The target is a phage protein, or possibly one domain of it.

Target sequence: MTEKLGVLLVDVPEPKRFYYMYVMDIEIGGKTVYTTDESDDREDVIDDAYKCIQEEAKKYPQFRWVALEELE

Starting nanobody, numbered sequentially along the chain: QVQLVESGGGLVQPGGSLRLSCAASGSDSRYHSKGWYRQAPGKQRELVAHINTRGKGYYADSVKGRFTISRDNAKNTVYLQMNSLKPEDTAVYYCNEFGLLFEPDSGDGGELTNSWGQGTQVTVSS

Modelled complex:
Amino acid sequence: MTEKLGVLLVDVPEPKRFYYMYVMDIEIGGKTVYTTDESDDREDVIDDAYKCIQEEAKKYPQFRWVALEELE
Amino acid sequence: QVQLVESGGGLVQPGGSLRLSCAASGSDSRYHSKGWYRQAPGKQRELVAHINTRGKGYYADSVKGRFTISRDNAKNTVYLQMNSLKPEDTAVYYCNEFGLLFEPDSGDGGELTNSWGQGTQVTVSS
Repeated sequence: MTEKLGVLLVDVPEPKRFYYMYVMDIEIGGKTVYTTDESDDREDVIDDAYKCIQEEAKKYPQFRWVALEELE
Repeated sequence: QVQLVESGGGLVQPGGSLRLSCAASGSDSRYHSKGWYRQAPGKQRELVAHINTRGKGYYADSVKGRFTISRDNAKNTVYLQMNSLKPEDTAVYYCNEFGLLFEPDSGDGGELTNSWGQGTQVTVSS
């Protein structure tokens, strides 16, 4: 079983202003929560986005999973 | 659930400046990106500027170099500094909050927040 890491992208059609919109995990009051952020820079996504295997991403069908090595 | 209140609009002469503010209610607002949109009579609403959670801004070509978006997360407020104003900048300006916030495995589904304020009028006229 191949367990490549990837990121969760948000496919929001409007408004289109940054190239990437992605899911991050953050800590609020000792709890992990998911948020979104936006950037034009691939390195921001690589550094900051929540990383998961594709099987985990199936919990969140509203997001598009992309493997790290395939992130354009 | 989140309320956005714009202020700072008004009447100004061409070449003048205004600073718009958008105060957000709710403790989660600082974790979302924010934007300013505008709508002139008979036109569609258009994006003016947008700011991500780290303070990076996007600007429509028509305002680049004249407008600056910024945020103060301690005050849950986003600002639009408008310089070198022109008559074509006349519009109602709306604040928008955009993003997700949810707990993993909460069953909540992670719905996208897309909230709007009531708008503030900016009029640039001699």

All structures and binding outcomes here were computed from models of the interface, and none was measured.

The G109→T variant was predicted to keep the binding strength of the template, the best design so far and at this point the starting one. In CDR3, glycine had only grazed target Q62, whereas threonine made a backbone hydrogen bond to it. Elsewhere, a hydrogen bond to target R17 passed from binder H50 to Y37. The change was not kept.

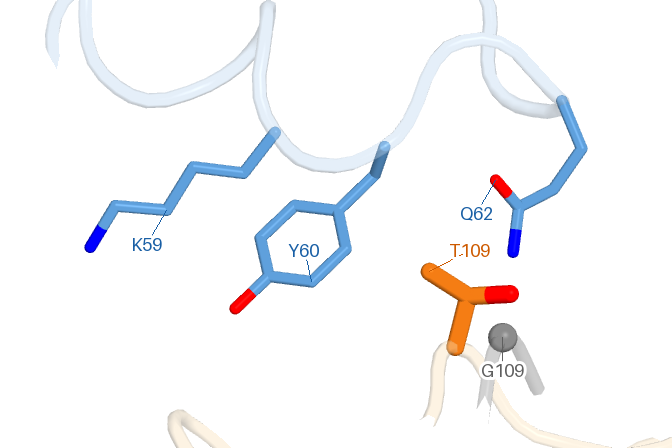
G109→T beside target K59, Y60 and Q62, with the old side chain gray, the new one orange and target residues blue. Dashes in these pictures mark polar contacts in a single prediction; some don't hold up in repeat predictions, and the text doesn't count them.

With H50→W included, the binder was expected to track the template closely. This CDR2 histidine had packed against target R17 and F18 and hydrogen-bonded to R17 and E38. Tryptophan gave up the R17 bond but added packing against E38, apparently an even trade. H50 stayed.

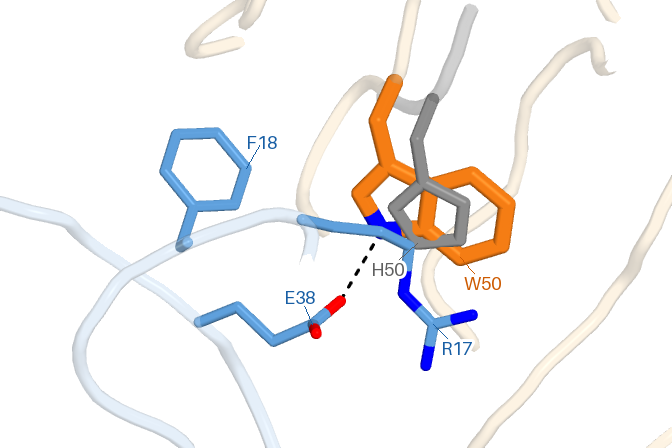
H50→W with target R17, F18 and E38.

Modeled next were G57→L, Y58→P, G99→L and F102→M, which together appeared to impair binding. Neither leucine gained a firm contact, and proline at CDR2 position 58 retained target F18 but lost R17. Methionine preserved the contacts of F102, a backbone hydrogen bond with target Y34 and packing against Y34, Y60 and F63. Binder H50 and L100 lost hydrogen bonds, perhaps because replacing glycines and adding proline constrained the loops. The set was dropped.

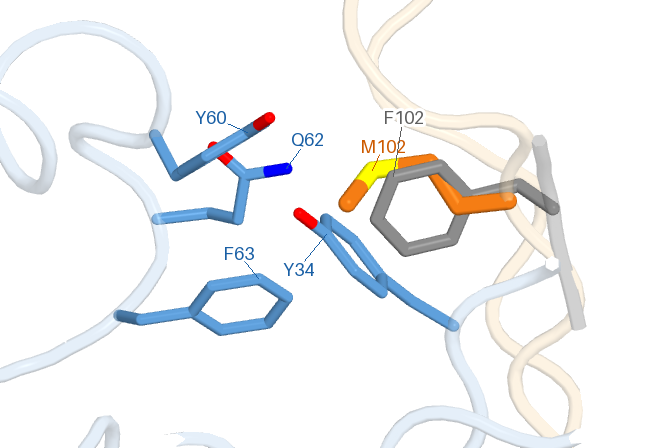
F102→M among target Y34, Y60, Q62 and F63.

With T53→S, F98→Q, D105→G and T113→Y, the binder was predicted to rank far below the template. In CDR3, glutamine hydrogen-bonded to target R17 but lost the phenylalanine's packing against V12 and M21, while glycine removed a salt bridge to target K59. Serine kept the hydrogen bonds to target D37 without the packing, and tyrosine found no steady partner. Any of these losses could have contributed, and the template stood.

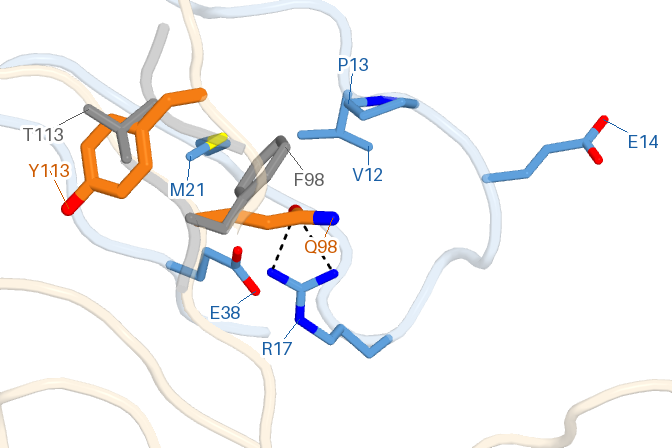
F98→Q and T113→Y with target V12, R17, M21 and E38.

The binder bearing E103→Q was predicted to stick about as well as the template. Neutralizing this CDR3 glutamate removed its salt bridge to target K31 and left only glancing contacts. The bridge seemed dispensable, as charge pairs exposed to water often are. E103 remained.

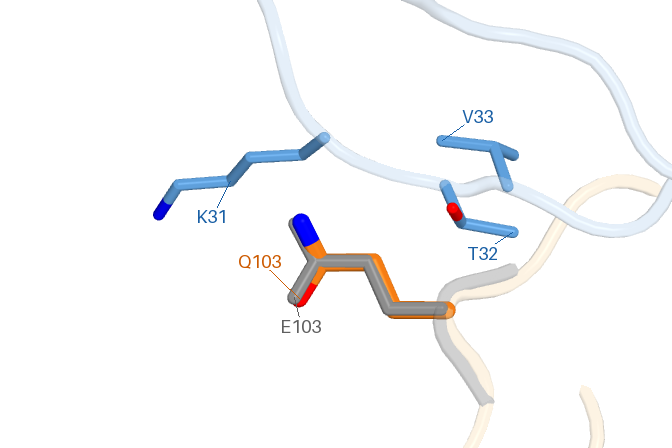
E103→Q near target K31, T32 and V33.

Taken together, S33→N, Y58→H, F98→I and L100→V appeared to disfavor binding in the model. Asparagine in CDR1 gained a hydrogen bond to target E38, histidine added bonds to target D40 and the R17 backbone, and valine still packed against target T36 and F63. Isoleucine, however, lost target V12 and M21. The new polar contacts may not have repaid that lost packing, and the set was discarded.

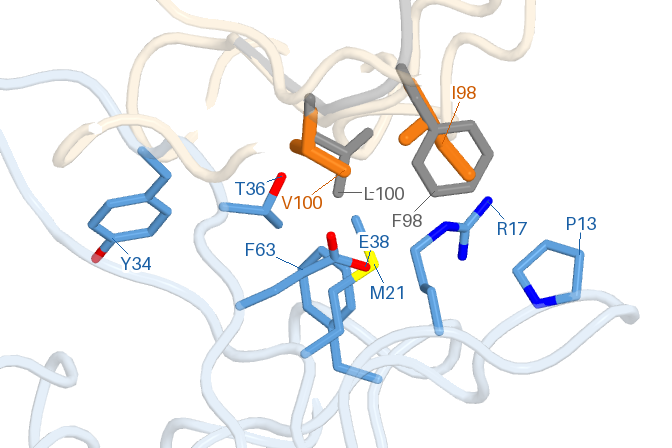
L100→V and F98→I with target R17, M21, T36 and F63.

The interaction made by the L112→G variant lost predicted strength against the template. This CDR3 leucine had only brushed target M21, and glycine made no steady contact. So small a loss hardly explains the result, although glycine may also have made the loop more flexible. L112 was retained.

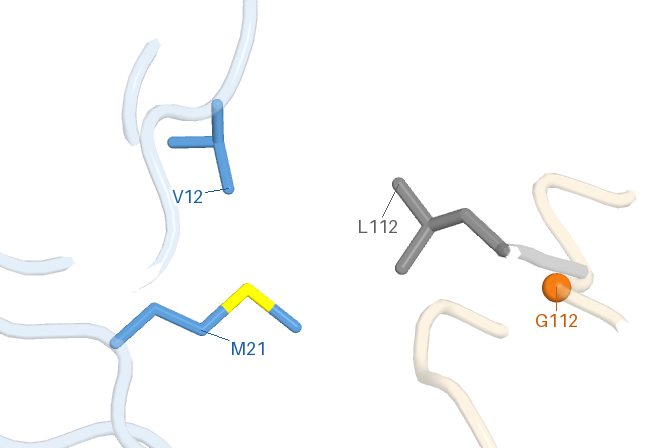
L112→G near target V12 and M21.

With F98→R in place, the binder was expected to outbind the template. Phenylalanine had packed against target V12, R17 and M21. Arginine instead formed a salt bridge with target E38, packed on P13 and hydrogen-bonded to the backbone of P13, E14 and P15. Its long, charged side chain plausibly suited this mix of carboxylate and backbone carbonyls, even though binder H50 lost its bonds to target R17 and E38. This variant became the template.

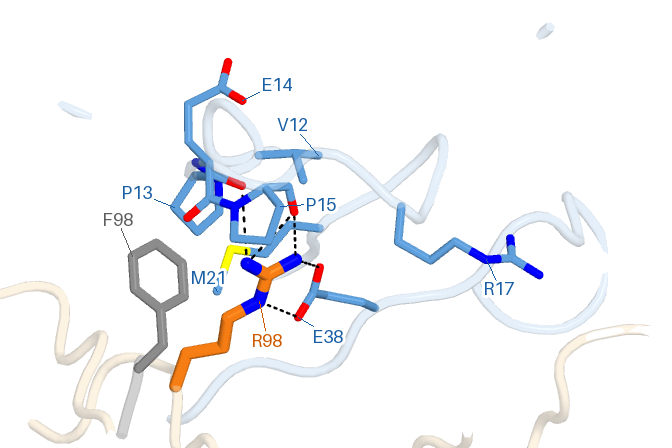
F98→R with target P13, E14, P15, R17 and E38.

The combination of Y31→M, Y59→V, L101→I and F102→L appeared to impair modeled binding severely. Methionine in CDR1 still packed against target I26 and I28, but the backbone hydrogen bond to T35 disappeared. Isoleucine loosened the contact with target V33, and valine lost a faint touch on target R17. Leucine kept the partners of F102, though it may have fitted their aromatic rings less well. Binder R98 also came close to the like charge of target R17. No single cause could be separated, and none of the changes was kept.

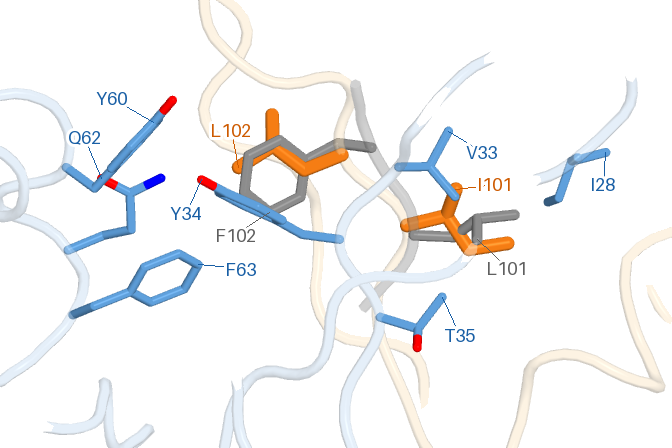
F102→L and L101→I with target V33, Y34, Y60 and F63.

With L100→A, L101→F, E103→V and N114→T, all in CDR3, the binder likely ranked below the template in predicted binding. Alanine retained backbone bonding to target T36 but was too short to pack against V10, T36 and F63. Threonine lost a hydrogen bond to the backbone of target E14, and valine lost the bridge to target K31. Phenylalanine added contact with target I28, apparently too little to compensate. The template was unchanged.

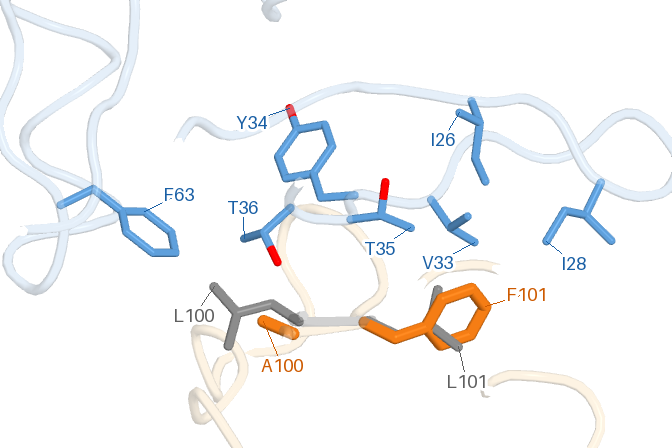
L100→A and L101→F with target I28, V33, T36 and F63.

The binder bearing R54→G, K56→H, E103→Q and L112→W was predicted to stick far worse than the template. The two CDR2 changes removed salt bridges to target D48 and D44, both in a helix. Tryptophan kept the leucine's packing against target P13 and M21, and glutamine again gave up target K31, a loss tolerated earlier. Removing positive charge opposite the acidic helix was therefore a plausible cause, though not an isolated one. The set was rejected.

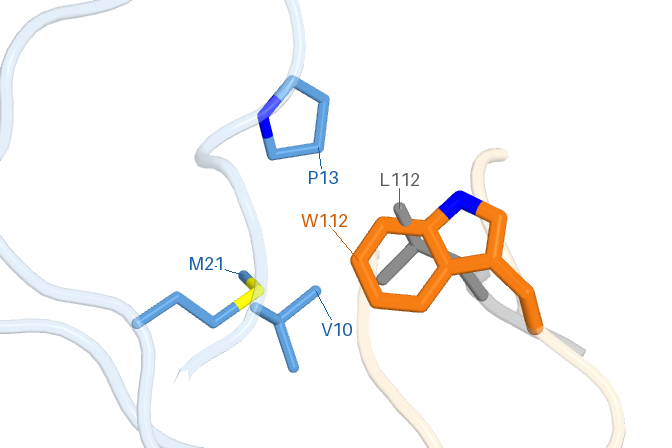
L112→W with target V10, P13 and M21.

Taken on its own, N114→D appeared to disfavor binding in the model. Asparagine had hydrogen-bonded to the backbone of target E14, whereas aspartate, whose side chain cannot donate such a bond, only skimmed P13 and E14. In this pose its charge found no partner, and binder R98 moved near target R17. N114 stayed in the template.

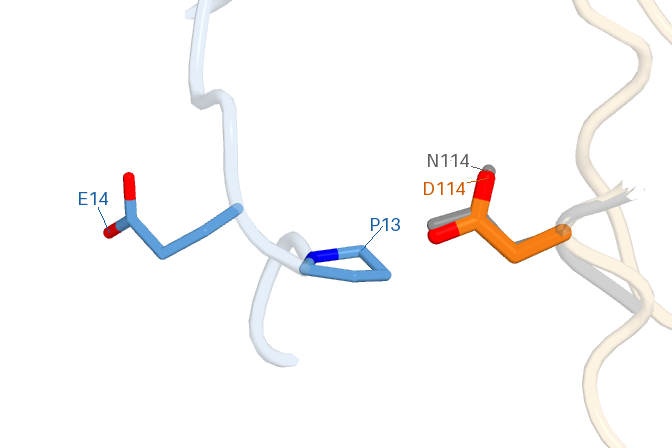
N114→D beside target P13 and E14.

The interaction made by the L112→K variant lost a great deal of predicted strength against the template. Leucine had packed against target P13 and M21, but lysine held neither, and binder R98 also lost its grip on P13. Together with the glycine result, this suggested that position 112 needed a nonpolar side chain. Leucine was kept.

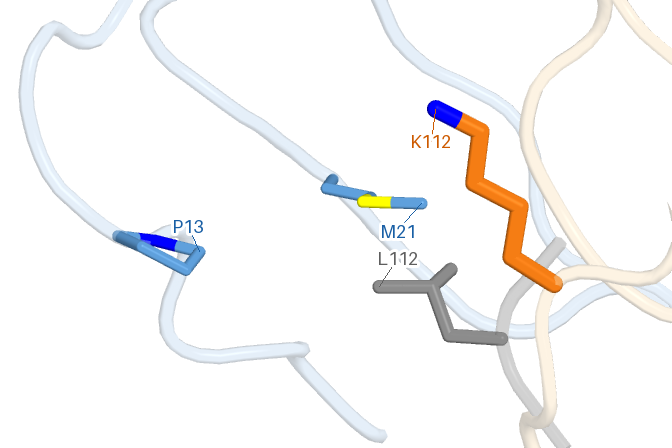
L112→K beside target P13 and M21.

With H32→I, Y58→K, G109→P and N114→D included, the binder was expected to outbind the template. Lysine exchanged packing on target F18 and a hydrogen bond to D44 for salt bridges to D41 and D44. Proline replaced a backbone bond to target Q62 with packing on Q62 and F63, while isoleucine in CDR1 merely grazed target T35. Aspartate, unfavorable alone, now formed a salt bridge with target R17, suggesting that its value depended on its surroundings. All four were carried forward, with no way to apportion the credit.

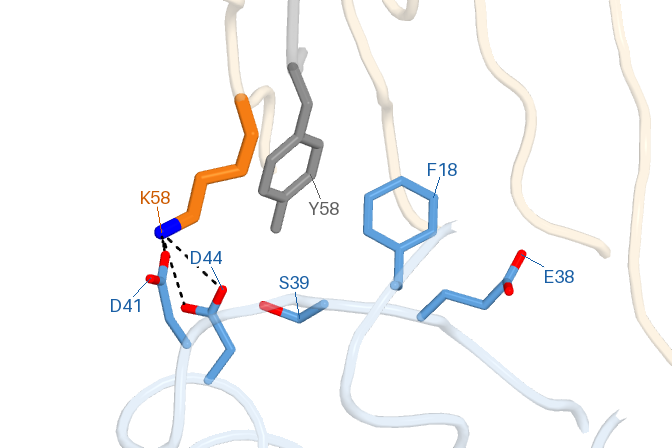
Y58→K with target F18, E38, S39, D41 and D44.

Modeled here were Y31→F, T53→S, K58→Y and R98→Q, which appeared to impair binding. Phenylalanine preserved the contacts of Y31, and serine gained hydrogen bonds to target D37. Tyrosine, however, lost the salt bridges to target D41 and D44, and glutamine lost the one to E38. Those charge pairs probably mattered more than relieving the repulsion between binder R98 and target R17. The template stood.

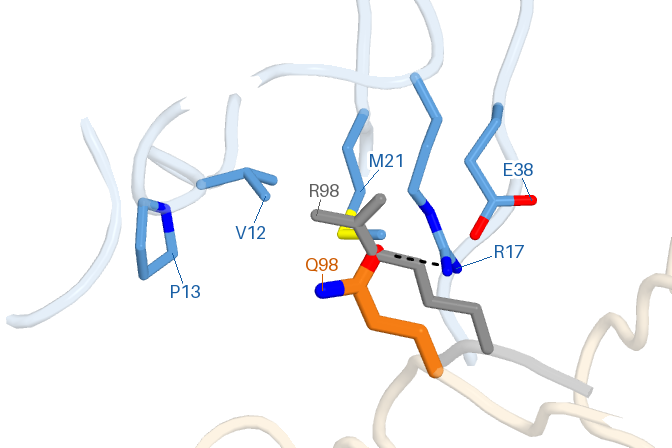
R98→Q with target V12, P13, R17, M21 and E38.

With T53→G, the binder likely ranked above the template in predicted binding. This CDR2 threonine had made only faint contact with target M24, I26 and T35, and glycine just brushed M24. The gains lay elsewhere: binder N52 packed on target M24, L100 packed on T36, and K58 bonded to the E38 backbone while losing D41. Removing the side chain may have let the loop settle more snugly. This variant became the template.

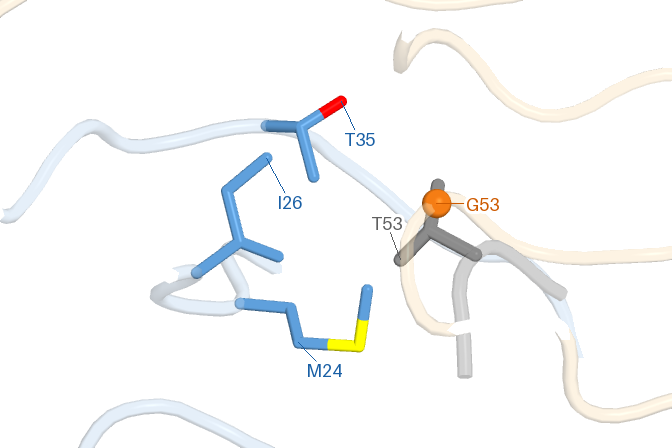
T53→G near target M24, I26 and T35.

The binder bearing I32→Y was predicted to stick about as well as the template. Both side chains made only marginal contact with target T35, so the ring apparently had little to engage at this CDR1 position. I32 remained.

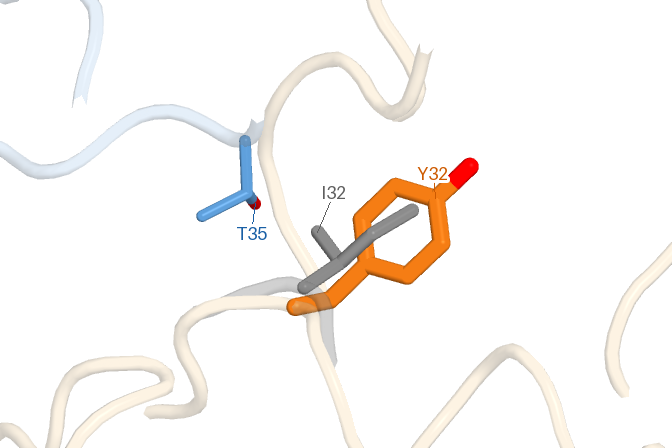
I32→Y near target T35.

Taken together, G53→I, K58→Y, E103→D and T113→I appeared to disfavor binding in the model. Isoleucine at 53 packed on target M24 and T35, but neighboring binder N52 lost its M24 packing and a hydrogen bond to D37, consistent with crowding. Tyrosine reduced the salt bridge with target D44 to a hydrogen bond and packing, and lost the bonds to E38 and S39. Aspartate bridged to target K31, while position 113 still had no steady contact. The set was not adopted.

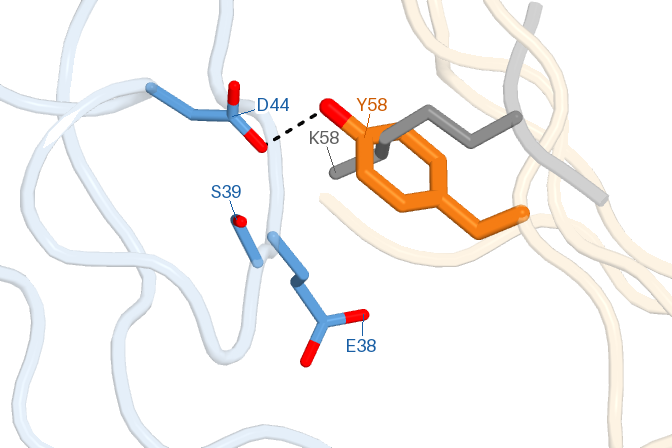
K58→Y with target E38, S39 and D44.

The best design overall carried H32→I, T53→G, Y58→K, F98→R, G109→P and N114→D. It was predicted to bind far better than the starting nanobody, with a confidently modeled interface.

Final sequence: QVQLVESGGGLVQPGGSLRLSCAASGSDSRYISKGWYRQAPGKQRELVAHINGRGKGKYADSVKGRFTISRDNAKNTVYLQMNSLKPEDTAVYYCNERGLLFEPDSGDPGELTDSWGQGTQVTVSS

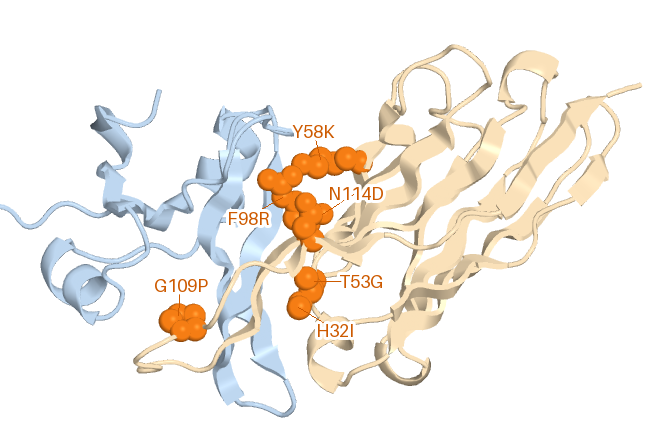
The final complex, with the target pale blue, the binder pale orange and side chains that differ from the start as orange spheres.

The predictions favored positive charge facing the target's acidic surface. Binder R98 paired with target E38, and R54, K56 and K58 in CDR2 paired with D25, D44 and D48 between them. Only R98 was tested alone, but every set that removed one of these charges fared worse. Glycine was favored at 53, where it seemed to leave room for N52.

The models also favored nonpolar side chains around a backbone pairing of CDR3 with the target strand from Y34 to T36. Binder L100, F102 and P109 covered target Y34, Y60 and F63 between them, Y31 lay on I26 and I28, and L112 rested on M21. Positions 32, 50 and 103 tolerated the single changes tried. The predictions argued against glycine or lysine at 112, against stripping positive charge from CDR2, and against aspartate at 114 unless it could pair with target R17.